# Fitting a minibinder to a rhodanese domain

How can a small helical protein grip a surface that mixes nonpolar side chains, charges and exposed backbone? Burying nonpolar surface can pay, but polar groups that lose their water need new partners.

The target is a rhodanese domain-containing protein from Undibacterium, possibly just one domain of it: MEHMNQTEQTEQTKQIVSVAEFMRELSSANPPAVIDVRRRPAFEADSLQVVGAVWLDPEQVTNWAPALTQQQNVVVYCIKGHEVGINCASALNEAGIAARYLEGGLEAYKQAGGMLARRAG

The starting binder has 72 residues: DKELEEQIIALLNIMKHSAENAAPIMKSMVEKAKTSKEGQKDLLEFQSNFASSAKDNFKSLEDLIKAWLKSQ

Predicted complex (target, then binder):
Amino acid sequence: MEHMNQTEQTEQTKQIVSVAEFMRELSSANPPAVIDVRRRPAFEADSLQVVGAVWLDPEQVTNWAPALTQQQNVVVYCIKGHEVGINCASALNEAGIAARYLEGGLEAYKQAGGMLARRAG
Amino acid sequence: DKELEEQIIALLNIMKHSAENAAPIMKSMVEKAKTSKEGQKDLLEFQSNFASSAKDNFKSLEDLIKAWLKSQ
């Protein structure tokens, strides 16, 4: 872990944002661009979404990532902040887009009382 | 209720920036759509998702305002 994974661990640490910091940034003068990257079935099963977020299919990240090249501060989130969010943030950074993933995902954000929008049926 | 008032102001700012962020994204997708059907599909899906998100955020704003009014 410490030797072969130093670069990977450093990149994951630099690409992560805590829920507390994310909520502070959402209330700031220049909030991040927020992308909901839950897999389609998970997105469809839960009508709640972070305020200001737009859903983009994580299976298509290589297709839509170039459209974000003008964004300077992107946060992606999935359900729990595991593989999907990490992989999307990594793909965005490889495309030259400064992106972070939300630690603990939508679940942690909900538990912290973050503002949500509900999709009408 | 001061917390509700602050949430209303924050949500308005979030919605403003979401719309500002969507413009360059959509412009980039329009350029791709000029040369491919895949790009056209991506543009329409983004527009649909953005419009849906905007509608839901306006509903959240309405709910916050109603809650704030009840707290007066």

All structures here are modelled, and every outcome is a prediction from those models, not a measurement. Each candidate is compared with the baseline, the best design so far.

## Candidate 1: E45M+F50I

Problem: What happens when helix 2 gives up a charge and an aromatic ring?

Solution: Predicted affinity falls sharply, and the baseline stays. Binder E45 forms a salt bridge with target R40, whereas methionine rests on target W55. Isoleucine keeps phenylalanine's contact with target V54. The lost charge pair may matter, but neither edit is isolated.

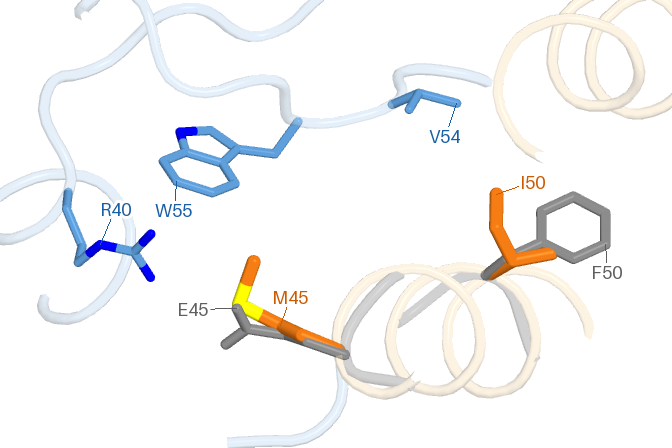
E45M+F50I near target R40, V54 and W55, with the old binder laid onto the new pose (old side chains gray, new orange, target blue). Only one of the repeated predictions is pictured each time, with dashes for its possible hydrogen bonds; a bond that most other predictions lack is treated as absent in the text.

## Candidate 2: L11M+D56Q

Problem: How do a flexible methionine in helix 1 and a neutral amide in helix 2 fare?

Solution: The pair is predicted to bind far worse and is dropped. Binder M11 keeps target V51 and adds M115, while Q56 still lies against target R118 and R119. However, the charge beside those arginines is gone, as is binder S53's hydrogen bond to the backbone of target A53.

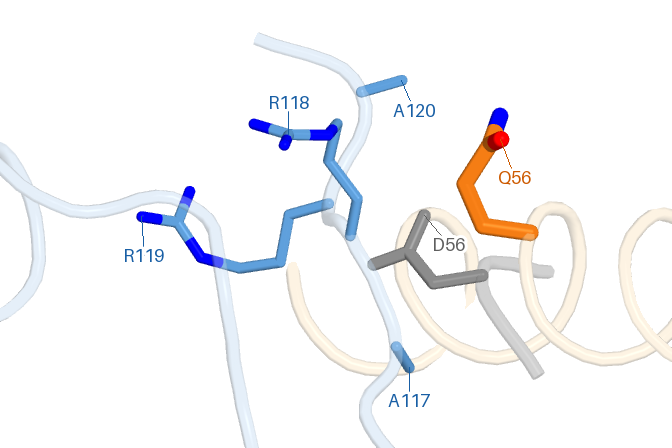
D56Q beside target A117, R118, R119 and A120.

## Candidate 3: L11I+K32E

Problem: What follows from changing a side chain's branching and reversing a charge in helix 1?

Solution: This is expected to be a much weaker binder, so it is set aside. In the baseline, L11 touches target V51 and K32 hydrogen-bonds to the backbone of target N63. Glutamate cannot donate that bond, but without a reliable pose the cause remains uncertain.

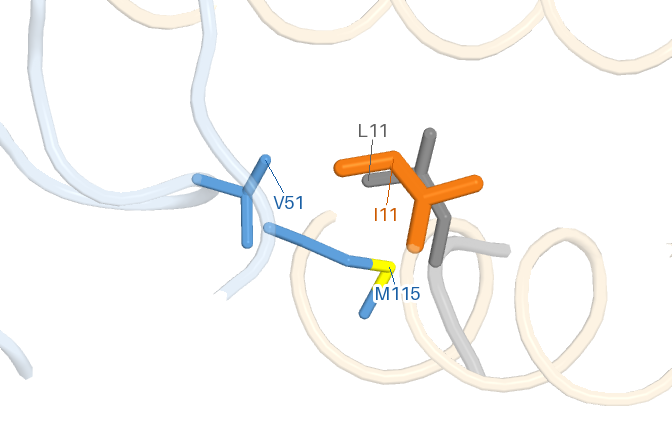
L11I near target V51 and M115, with the variant laid onto the earlier design's pose.

## Candidate 4: I25Y+S28G

Problem: What if one helix 1 side chain grows and another disappears?

Solution: Predicted binding is much weaker, and the baseline holds. Binder I25 and S28 originally meet target L68 and A67; the candidate cannot be placed with confidence. Tyrosine might crowd the site, or glycine might loosen the helix.

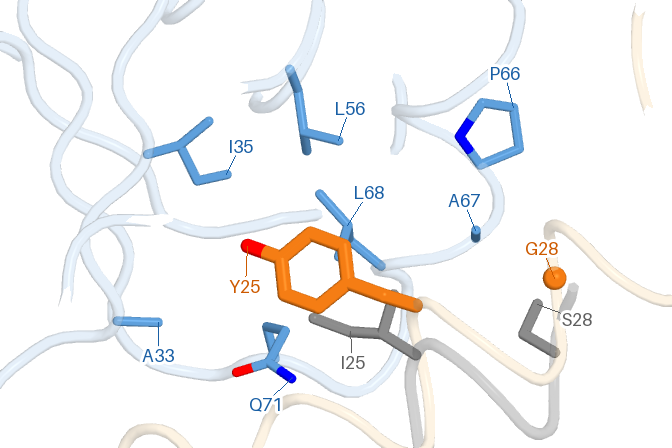
I25Y+S28G near target A67, L68 and Q71.

## Candidate 5: N13K+E38A

Problem: How does the binder respond to lysine in helix 1 and alanine in helix 2?

Solution: Predicted affinity falls, and neither edit is kept. Binder N13 hydrogen-bonds to the backbone of target S28, and E38 to target N63. Neither replacement finds a lasting partner, and new packing elsewhere apparently fails to compensate.

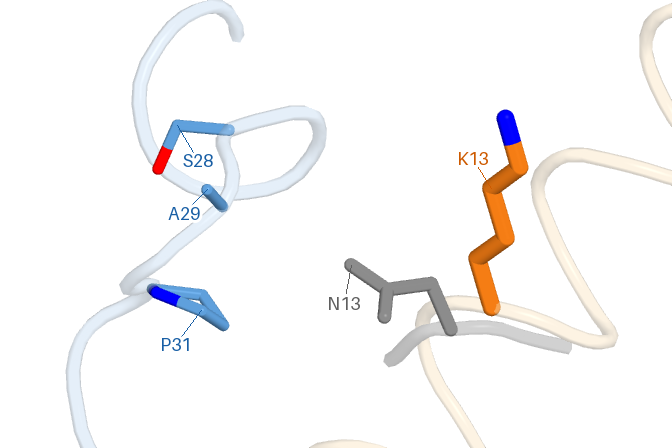
N13K beside target S28, A29 and P31.

## Candidate 6: I14W

Problem: What does a large aromatic side chain do in helix 1?

Solution: The edit is computed to be strongly unfavorable and is discarded. Binder I14 nestles against target L26 and V51. Tryptophan yields no trustworthy pose, perhaps because this patch needs a more compact shape.

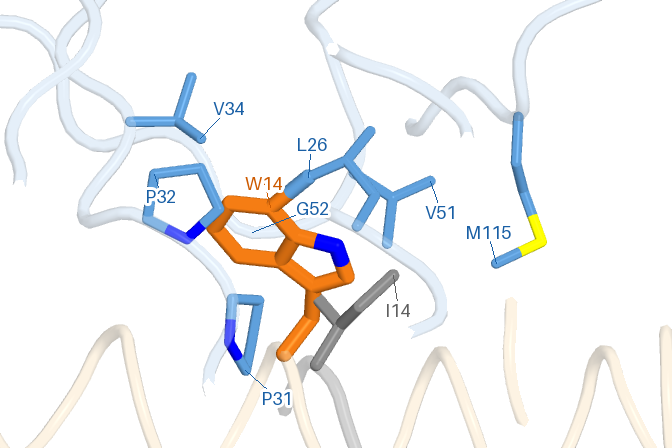
I14W among target L26, P31, V51 and M115.

## Candidate 7: I14H

Problem: How does a smaller, polar ring fare there?

Solution: It is predicted to bind much worse, leaving I14 in place. Histidine touches target V51 and A117 and hydrogen-bonds to the backbone of G52, but leaves L26. Binder Q7, L11 and N13 also lose contacts. One hydrogen bond seems a poor trade for the nonpolar fit.

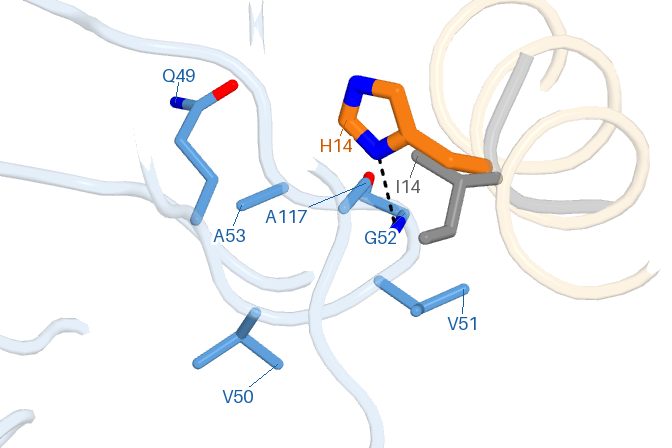
I14H near target V51, G52 and A117, with the old binder laid onto the new pose.

## Candidate 8: D56Q

Problem: What does this helix 2 edit do alone?

Solution: Predicted binding is weaker, so D56 stays. Glutamine retains target R118 but loses R119, and binder S53 and N57 lose hydrogen bonds to the target backbone. A short, acidic side chain may suit this arginine-rich stretch. The steeper fall in candidate 2 suggests that L11M adds a cost there.

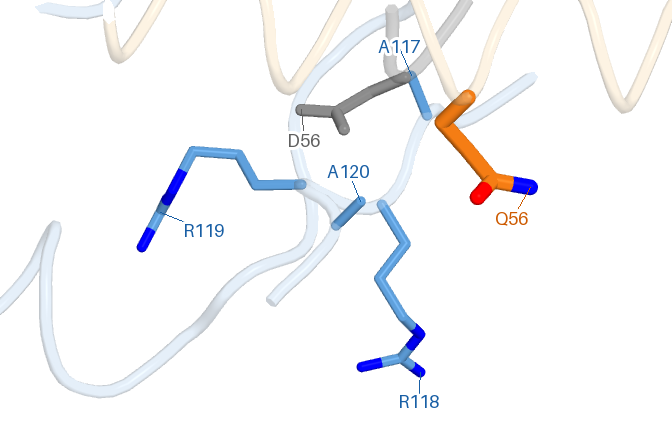
D56Q near target R118 and R119.

## Candidate 9: N21F+I25T

Problem: What if helix 1 becomes more nonpolar at one position and more polar a turn later?

Solution: Predicted affinity rises, and this becomes the baseline. Binder N21 touches target A33 and Q71, with a backbone hydrogen bond to the latter. F21 gives up that bond but keeps both neighbors and adds target I35 and L68. T25 only grazes L68, which I25 covered. Filling the nonpolar patch plausibly helps, though the edits are not separated.

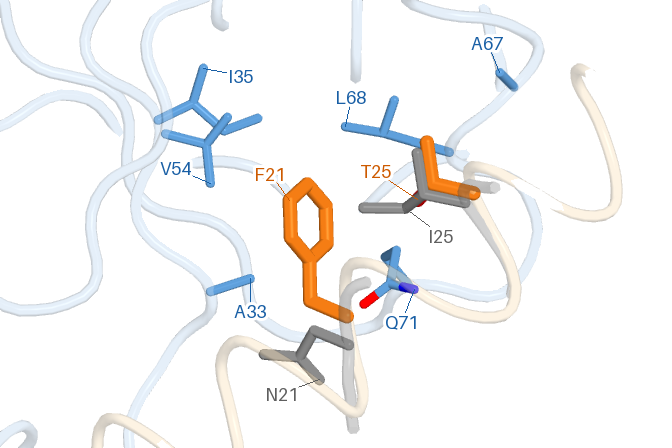
N21F+I25T near target A33, I35, L68 and Q71.

## Candidate 10: P24A+S53V

Problem: What comes of replacing helix 1's proline and a helix 2 serine?

Solution: This is expected to be a stronger binder, and both edits join the baseline. Binder P24 only brushes target A67 and Q71, and alanine makes no regular contact, though it may steady the helix. V53 trades serine's bond to the backbone of target A53 for packing against target Q49 and R119. Either edit could contribute.

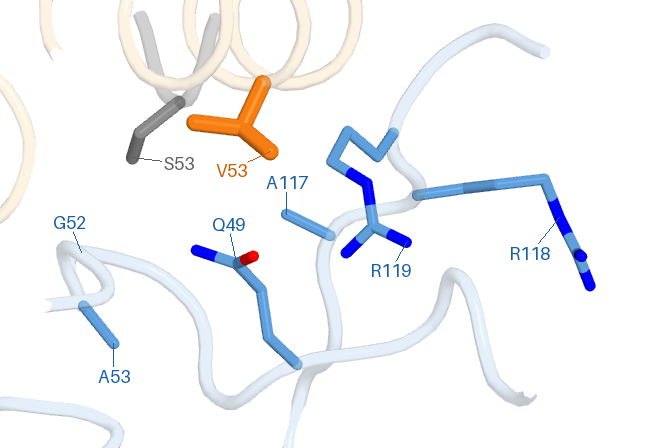
S53V near target Q49, A53 and R119.

## Candidate 11: F21L

Problem: How does leucine compare with phenylalanine?

Solution: Predicted affinity is essentially unchanged, and F21 stays. Leucine loses target A33 but keeps I35, V54, L68 and Q71, suggesting that nonpolar bulk matters more than the ring itself.

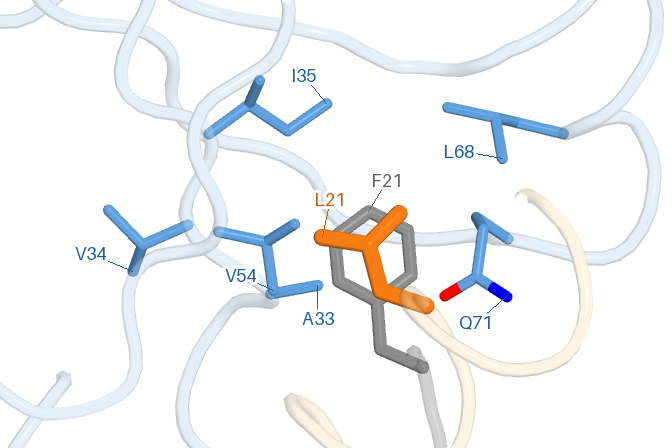
F21L among target A33, I35, V54, L68 and Q71.

## Candidate 12: I14W

Problem: How does tryptophan fare on the current baseline?

Solution: Predicted affinity drops steeply, so I14 remains. W14 touches target L26, V51 and M115 and hydrogen-bonds to L26's backbone. Yet it loses isoleucine's contact with target P31, and binder A10 leaves target S27. The ring may be displacing the helix.

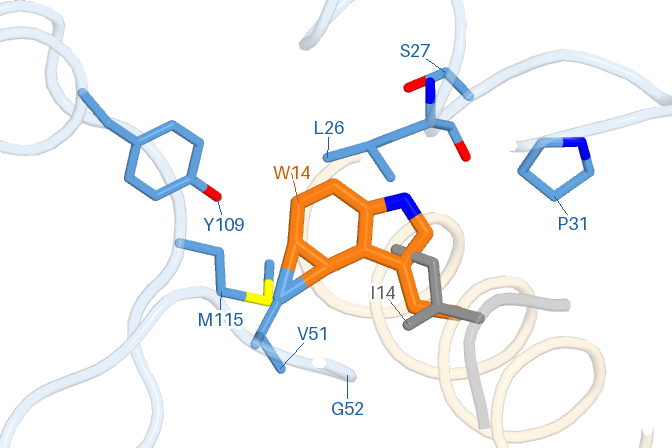
I14W near target L26, S27, P31, V51 and M115.

## Candidate 13: D56E

Problem: What if the charge stays but the side chain lengthens?

Solution: The edit is computed to be highly unfavorable and is not kept. Binder D56 hydrogen-bonds to the backbone of target R118; glutamate still touches R118 but loses that bond. Charge alone appears insufficient without the matching reach.

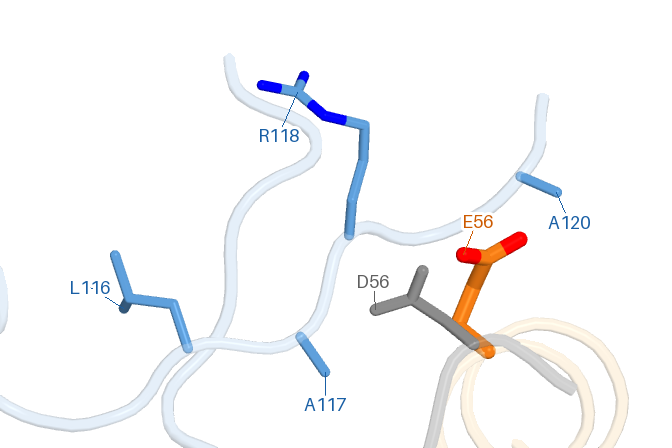
D56E beside target A117 and R118.

## Candidate 14: F21M+A22V

Problem: What do a flexible side chain and a bulkier neighbor bring to helix 1?

Solution: The pair is predicted to bind worse, and the baseline stands. M21 keeps all of phenylalanine's partners, and V22 meets target V54 more fully than alanine does. The contacts do not explain the loss.

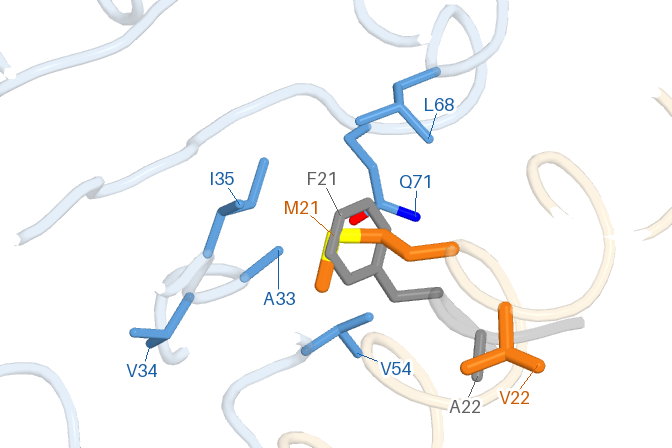
F21M+A22V near target A33, I35, V54 and L68.

## Candidate 15: I14T+F21Y

Problem: What happens when two nonpolar positions each acquire a hydroxyl?

Solution: Predicted binding is far weaker, and both edits are dropped. Binder T14 touches target G52 instead of L26, P31 and V51, while Y21 loses target I35 and V54. Polar groups probably suit these patches poorly, though each edit's share is unknown.

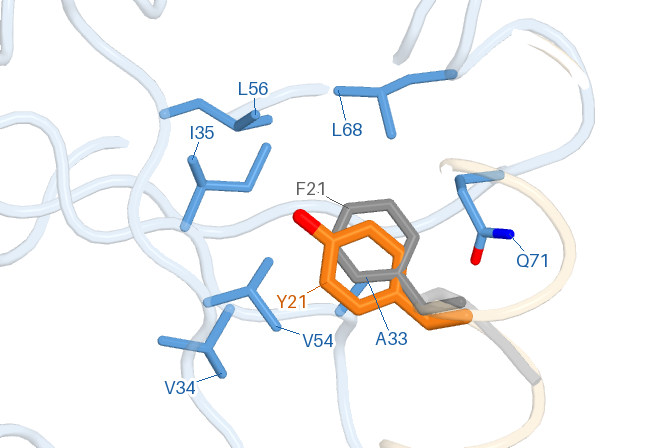
F21Y near target A33, I35, V54 and L68.

## Candidate 16: H17R

Problem: What does a long, positive side chain do in helix 1?

Solution: The edit is computed to be favorable and enters the baseline. Binder H17 touches only target P31. Arginine keeps that contact, adds target A33, and hydrogen-bonds to target Q71 and the backbone of Q72. Its length seems to let the stem pack while the tip reaches a polar loop.

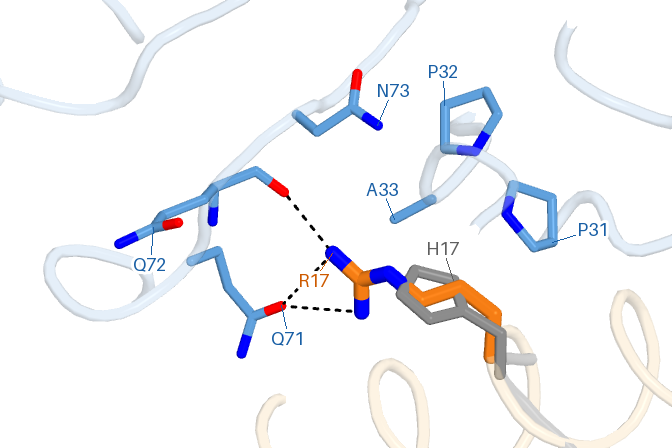
H17R near target P31, A33, Q71 and Q72.

## Candidate 17: D56N+N57D

Problem: What if a negative charge moves one position along helix 2?

Solution: This is expected to be a far weaker binder and is not adopted. N56 preserves aspartate's contacts with target A117 and R118, including the backbone bond. Position 57 only skims target V51 and A117 either way. With so little changed there, charge placement is a plausible cause.

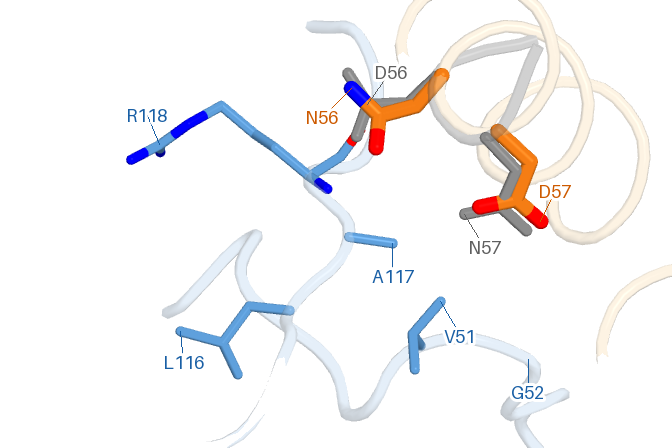
D56N+N57D near target V51, A117 and R118.

## Candidate 18: F58M

Problem: What does exchanging a ring for methionine do further along helix 2?

Solution: Predicted binding is about the same, and F58 stays. Neither side chain makes sustained contact with the target, which fits the outcome.

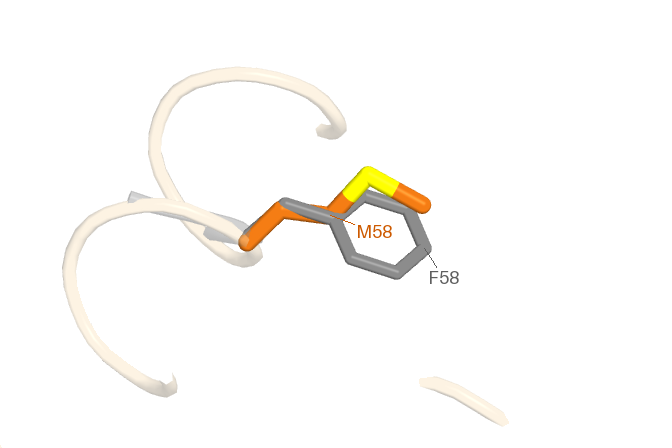
F58M, with no target residue close enough to draw.

## What the target wants

Candidate 16 is the best overall. It carries H17R+N21F+P24A+I25T+S53V, has a confidently modelled interface, and is predicted to bind far better than the start.

Its sequence: DKELEEQIIALLNIMKRSAEFAAATMKSMVEKAKTSKEGQKDLLEFQSNFASVAKDNFKSLEDLIKAWLKSQ

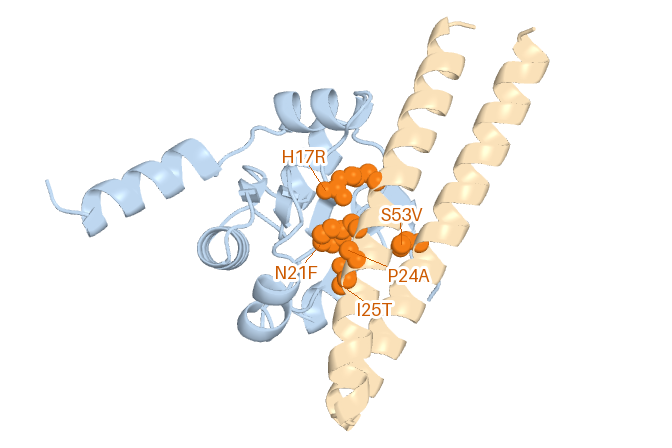
The whole final complex, with the target pale blue, the binder pale orange and side chains that differ from the start as orange spheres.

On helix 1, the predictions favor isoleucine at 14 against target L26, P31 and V51, and phenylalanine or leucine at 21 against target I35, V54 and L68. Between them, arginine at 17 reaches target Q71 and Q72, while binder S18 bonds to the backbone of target G52.

On helix 2, they favor short, acidic D56 beside target R118. The best model also pairs binder E45 with target R40, rests binder F46 and F50 on target V54, and sets binder V53 against target R119, though none of these is tested alone.

The predictions argue against bulky or polar replacements at 14, and against lengthening D56 or shifting its charge. Extra contacts alone do not ensure stronger predicted binding; shape and polarity also need to match.